Researcher: The target is a translation elongation factor-like protein from a Nitrospinota bacterium, possibly one domain of it: MGENFIGRVIHYFPRVGVAGIELEGPLATGSRIHISGYTTDLDQIVDSMEVENKSIECASSGDRVAIRVEDRVRENDAIYLVTEKELTAA

The starting nanobody is: QVQLQESGGGLVQAGGSLRLSCAASGSIGIINAMGWYRQAPGKQREFVAISVRSETKYAGSVKGRFTISRDNAKNTVYLQMNSLEPEDTAVYYCNVIDNGYAYWGQGTQVTVSA

Here is the predicted structure of the unmutated complex.
Amino acid sequence: MGENFIGRVIHYFPRVGVAGIELEGPLATGSRIHISGYTTDLDQIVDSMEVENKSIECASSGDRVAIRVEDRVRENDAIYLVTEKELTAA
Amino acid sequence: QVQLQESGGGLVQAGGSLRLSCAASGSIGIINAMGWYRQAPGKQREFVAISVRSETKYAGSVKGRFTISRDNAKNTVYLQMNSLEPEDTAVYYCNVIDNGYAYWGQGTQVTVSA
């Protein structure tokens, strides 16, 4: 099982449990992500994403989006998309 | 485990068209998303198109020229590529999110000659 780097946390809003993130790869609602840093080791599903007060279902490199996080995260924490191992000719 | 079978790549002249296909098989749960990404030699993998439920999104460089579609009965995603340019030359990868886990295909080469 592997992980693909897709972005990093740029801000954390503790009162609402939301992280602002900047993407360097694709993200869709329903995806499993791993947020990792010196104090952070958080696995969760992305159950919602927002841009400028609008719900969206997919985002890609260069986008800044808000996601709900289940625990505290910190600025510059790395965000990974959780992947199965690449299957050659399965 | 989900297996992805890509097809449809090849060599085409600028201005031409290709249609890529990617079928998912195996122990399929709930497919959250299906999409296409590409990687040219010496460059980072870049987003091309994604379909999430009824929503689609395209990279700016392909918008209006490429169309993503799905056949949910066959767990298959397509990429219709029109008005191809040499800059579209890359290995195109299928991506599927099944039960939250990402799966990647082996890629299919698309080469657009001037």

Where do they meet?

Modeller: All structures and binding effects here are computed predictions, not measurements. Numbering runs sequentially along each chain. The binder's CDR2 lies against the target loop from E57 to S60, while CDR1 and the framework reach the stretch from P26 to G30. CDR3 makes backbone hydrogen bonds with target R32, V82 and E84.

Researcher: What happens with N32D, R53K and G100R, one change in each CDR?

Modeller: They are predicted to weaken binding greatly, leaving no reliable pose. Originally, binder N32 rests on target G30, R53 bonds to target T29 and E57, and G100 pairs backbones with target R32. Arginine in place of that glycine could crowd or repel R32, though the changes cannot be separated.

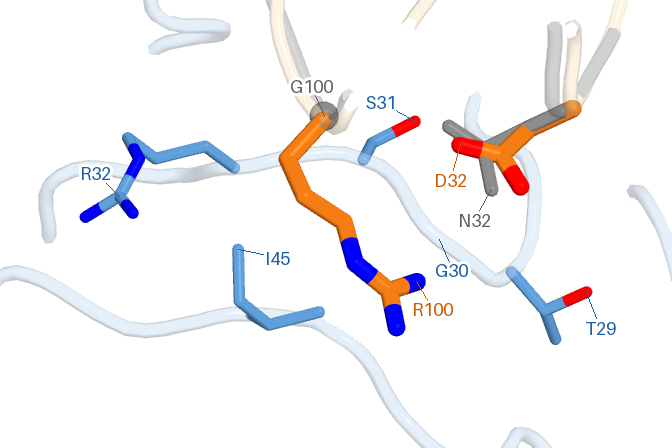
G100R and N32D near target T29 to R32 and I45, with old side chains gray, new ones orange and target residues blue. Each close-up shows one of several predicted models, with close polar atoms joined by dashes; the text goes by what most predictions agree on, which may be fewer bonds.

Researcher: And N32H with N99T?

Modeller: That scores below the incumbent, still the starting design, and its placement is uncertain. Histidine may fit poorly against target G30, or branched threonine may disturb the backbone bond from binder 99 to target R32.

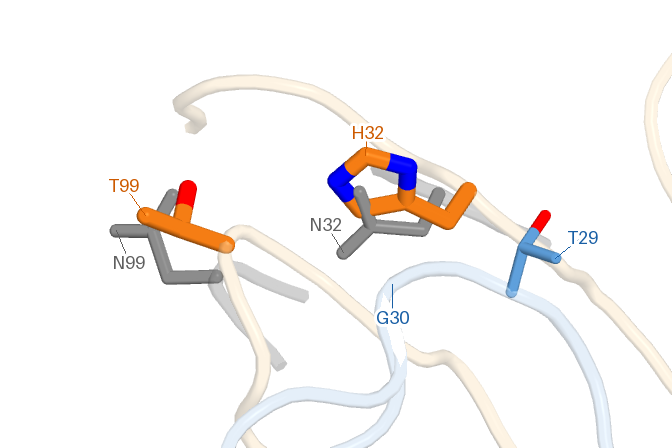
N32H and N99T with target T29 and G30.

Researcher: What about K57R and A102M?

Modeller: The design ranks worse. Binder R57 keeps the salt bridge to target D63 and adds a bond to the C58 backbone. Binder M102 still touches target L81 and T83 but loses the backbone bonds to V82 and E84. Binder Y37, F47 and I50 also lose their packing, and these losses plausibly outweigh the additions.

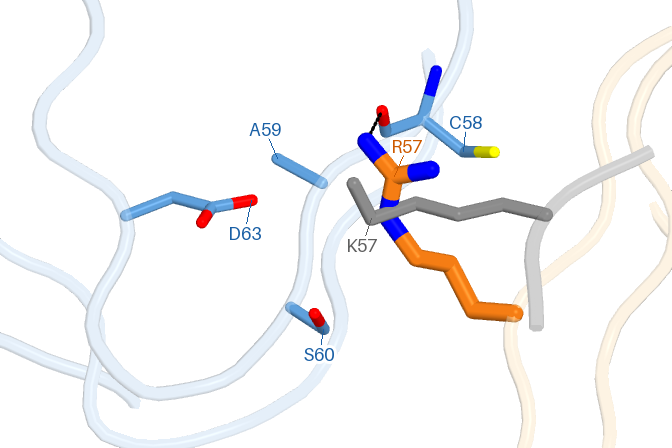
K57R beside target C58, A59, S60 and D63.

Researcher: How do V52R and G100P fare?

Modeller: They give a large predicted loss, with no dependable pose. Binder V52 sits against target A28, E57 and C58, where arginine may be too long. Proline restricts the backbone and lacks an amide hydrogen, which could spoil the pairing with target R32.

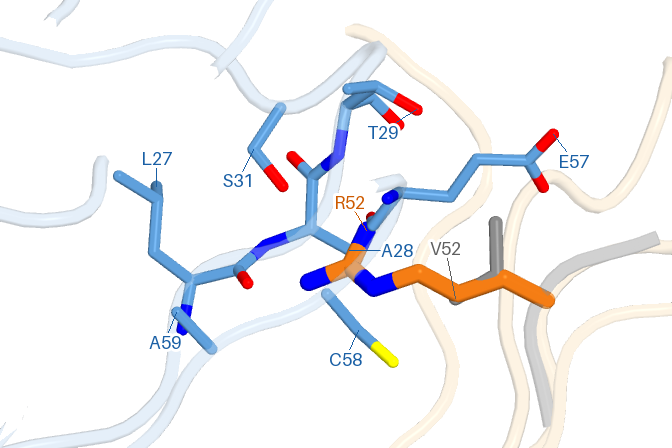
V52R overlaid on the incumbent's pose, near target A28, E57 and C58.

Researcher: Take I97S, A102K and Y103I, all in CDR3.

Modeller: Together they are predicted to be strongly deleterious, and the complex is unresolved. Serine removes a hydrophobic group that grazes target G30, S31 and L81. Lysine brings charge beside target L81, and isoleucine replaces the ring lying on E84. Any of these could contribute.

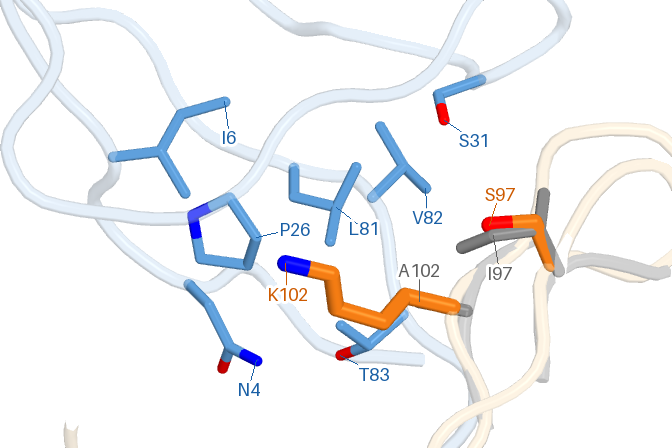
A102K and I97S overlaid on the incumbent's pose, near target S31, L81 and T83.

Researcher: What do I50E and Y103K do?

Modeller: The design scores far below the incumbent and cannot be placed reliably. Binder I50 in CDR2 contacts target C58, and burying a carboxylate there is probably costly. Lysine at 103 could in principle complement target E84, so I suspect the glutamate more.

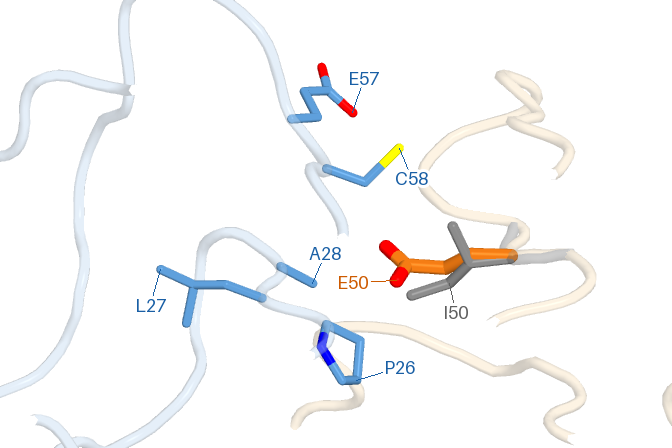
I50E overlaid on the incumbent's pose, near target P26, A28 and C58.

Researcher: And A33L, V52M and A102D?

Modeller: They rank far worse, without a trustworthy pose. Binder A33 in CDR1 and V52 both lie near target A28, so enlarging them may overfill that space. Aspartate also puts a charge beside the hydrophobic target L81.

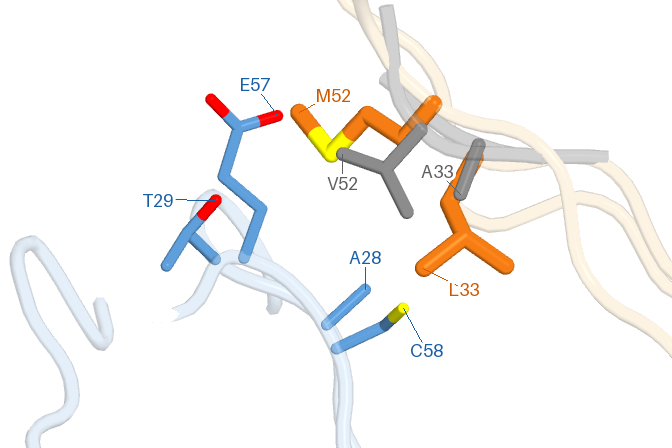
V52M and A33L overlaid on the incumbent's pose, near target A28, T29, E57 and C58.

Researcher: What of R53N, N99S and G100N?

Modeller: Binding is predicted to weaken sharply, and no clear pose emerges. Asparagine cannot reproduce binder R53's salt bridge to target E57. The other changes alter both residues whose backbones hold target R32, where glycine's flexibility may matter.

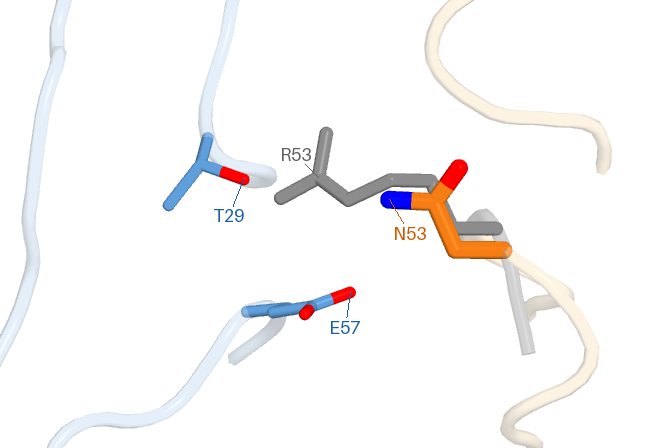
R53N overlaid on the incumbent's pose, near target T29 and E57.

Researcher: Suppose G100N comes with E55Q instead.

Modeller: That is also a large predicted loss, with the binding geometry unsettled. Glutamine should ease the repulsion between binder E55 in CDR2 and target E57 while still allowing hydrogen bonds. Suspicion therefore falls on replacing the glycine.

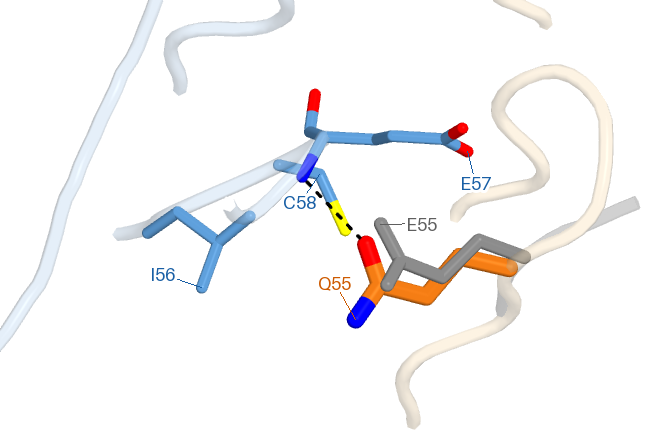
E55Q beside target I56, E57 and C58.

Researcher: How about pairing R53K with Y103K?

Modeller: This is predicted to strengthen binding, and it becomes the incumbent. Binder K53 keeps the salt bridge to target E57 but gives up the bond to T29. Binder K103 lies against target E84, as tyrosine did, and adds a salt bridge that may explain the gain. Both changes appear in earlier losing designs, so a combination's result need not apply to each member.

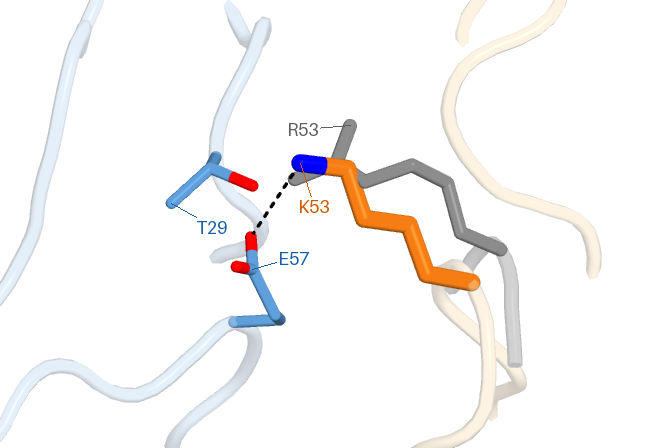
R53K beside target T29 and E57.

Researcher: From there, what do I50K and K57Y give?

Modeller: A much worse ranking, and no credible pose. Tyrosine cannot keep binder K57's salt bridge to target D63. Lysine at 50 brings charge against target C58, so both signs of charge there now accompany large losses.

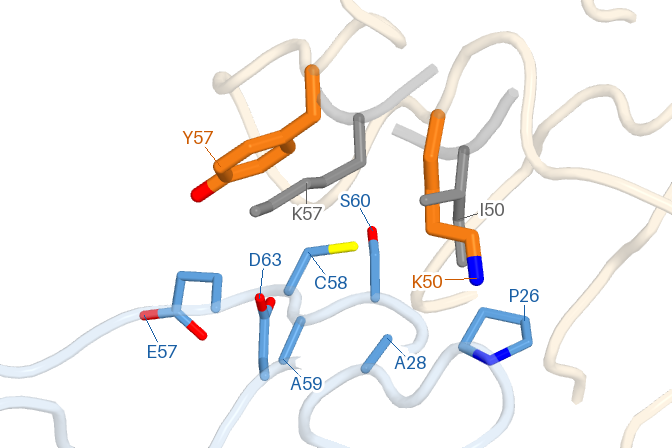
K57Y and I50K near target A28, C58, S60 and D63.

Researcher: And E55Q with T56F?

Modeller: The pair is predicted to be neutral, so the incumbent stays. Binder Q55 retains the bond to target E57's backbone but drops the contact with I56, and binder K103 loses its packing on target E84. Binder T56 only skims target C58, and phenylalanine finds no lasting partner. This tolerance of E55Q strengthens the case against G100N.

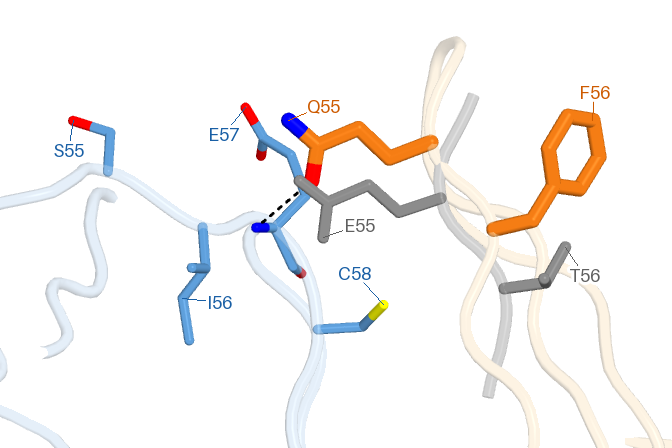
E55Q and T56F beside target S55 to C58.

Researcher: What comes of A102L and K103V?

Modeller: A predicted gain, and both are carried forward. Binder L102 preserves the backbone bonds to target V82 and E84 and reaches L81 as well as T83, whereas the incumbent's alanine packs only against T83. Valine hardly reaches target E84, so that salt bridge goes, and binder D98 now sits near E84's like charge. Better hydrophobic packing may outweigh those costs.

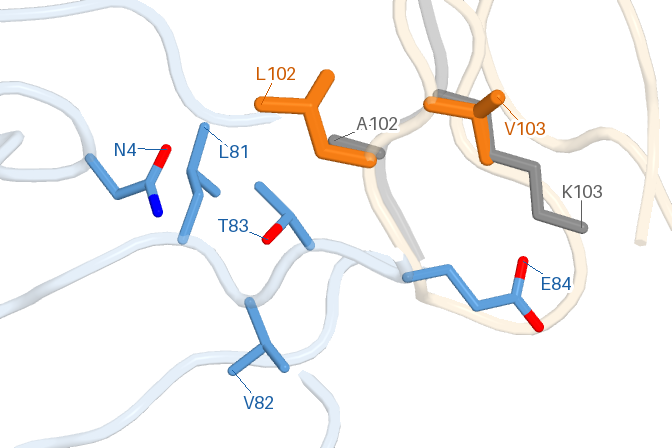
A102L and K103V near target N4 and L81 to E84.

Researcher: How do E55Y and I97N compare?

Modeller: They score far below the new incumbent. Tyrosine touches target C58 but abandons I56 and E57, including the bond to E57's backbone. Asparagine exchanges packing on target S31 for a hydrogen bond, which may not repay burying a polar group.

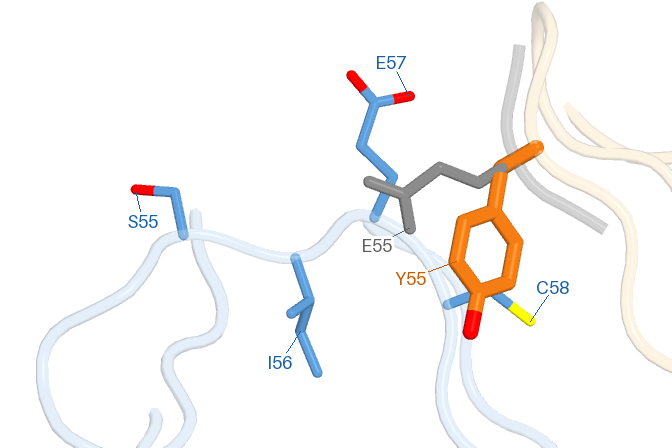
E55Y beside target S55 to C58.

Researcher: And I97R with L102I?

Modeller: They are predicted to be highly deleterious, leaving the pose in doubt. Arginine brings length and charge near target S31. Isoleucine branches closer to the backbone than leucine and could disturb the pairing with target V82 and E84.

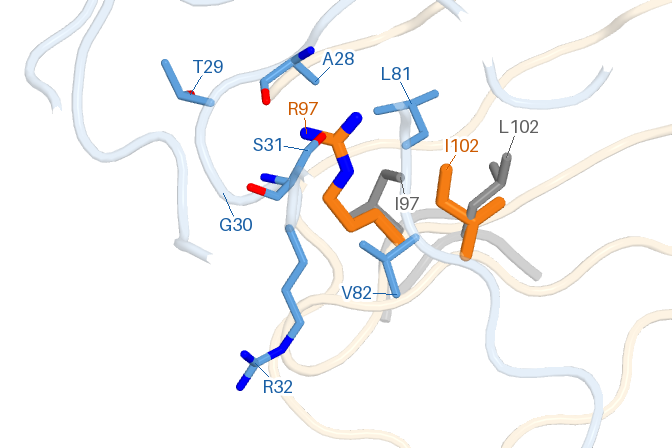
L102I and I97R overlaid on the incumbent's pose, near target S31, R32, L81 and V82.

Researcher: What about N32L, V52A and K57R?

Modeller: These are predicted to be beneficial, and all three enter the incumbent. Binder L32 still rests on target G30, while A52 keeps target E57 and C58 but releases A28. Binder R57 retains only target C58, and the salt bridges from binder 53 and 57 both disappear. In exchange, binder K53's backbone bonds to target E57, and framework Y37 gains packing on target G25 and a bond to S61. The smaller alanine may let the binder settle differently, but no change is isolated.

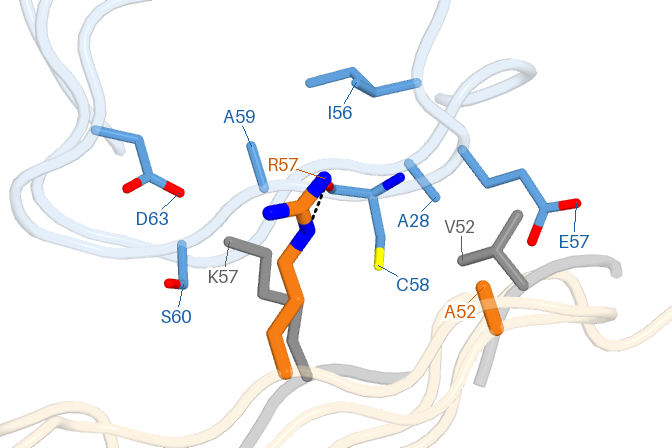
K57R and V52A near target A28, E57, C58 and D63.

Researcher: What happens with L32Y and A33Q?

Modeller: The design ranks far worse and has no convincing pose. Binder L32 meets target G30, and A33 brushes target A28. Larger side chains at these CDR1 positions may push the surfaces apart.

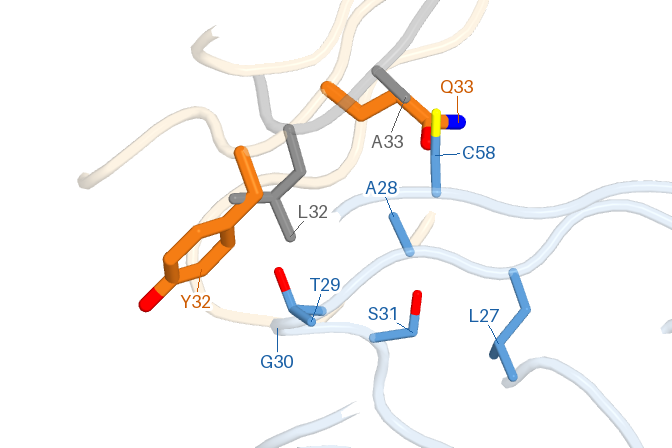
L32Y and A33Q near target L27 to S31 and C58.

Researcher: And L32F with G100Q?

Modeller: They are predicted to weaken binding greatly, with no reliable placement. A rigid ring may suit target G30 less well than leucine, and glutamine replaces the glycine paired with target R32. Either could be responsible.

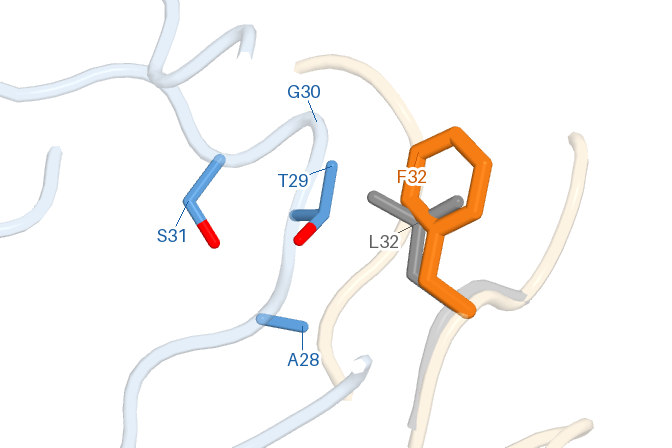
L32F overlaid on the incumbent's pose, near target A28 to S31.

Researcher: Which design is best overall?

Modeller: The one carrying N32L, V52A, R53K, K57R, A102L and Y103V relative to the start. It ranks far better than the starting design, with moderate confidence in its predicted interface.

Its sequence is: QVQLQESGGGLVQAGGSLRLSCAASGSIGIILAMGWYRQAPGKQREFVAISAKSETRYAGSVKGRFTISRDNAKNTVYLQMNSLEPEDTAVYYCNVIDNGYLVWGQGTQVTVSA

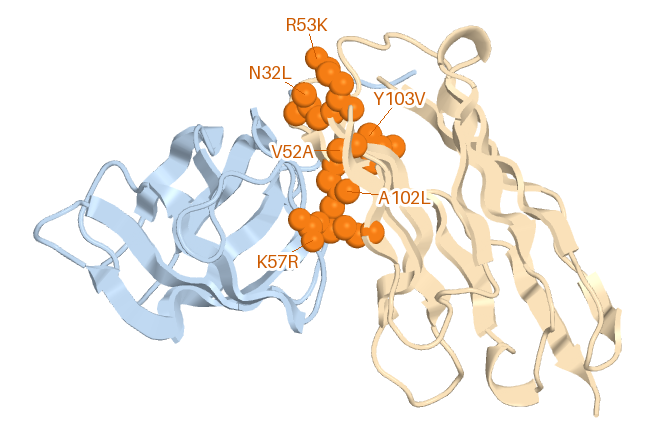
The whole final complex, with the target pale blue, the binder pale orange and side chains that differ from the start as orange spheres.

Researcher: What does this target want from a binder?

Modeller: The predictions favor backbone pairing supported by aliphatic packing, though the changes come in groups, so each preference is an inference. In CDR3, they favor keeping N99 and G100 bonded to target R32, with Y101 against target R32 and V82 to K85. Binder I97 covers target P26 to A28 and L81. Leucine at 102 contacts target N4, P26, L81 and T83 while pairing backbones with V82. Shape seems to matter there, since designs with methionine or isoleucine lose.

Elsewhere, they favor leucine at binder 32 against target G30, hydrophobic I50 against target C58, and small residues at binder 33 and 52. Binder 53 to 55 supply hydrogen bonds to target E57, and framework Y37, F47 and W104 add aromatic packing around target P26 and S60. Salt bridges from binder 53, 57 and 103 appear dispensable.

The predictions disfavor replacing binder G100, charge at 50 or 102, polar or charged residues at 97, rings at 32, and added bulk at 33 or 52.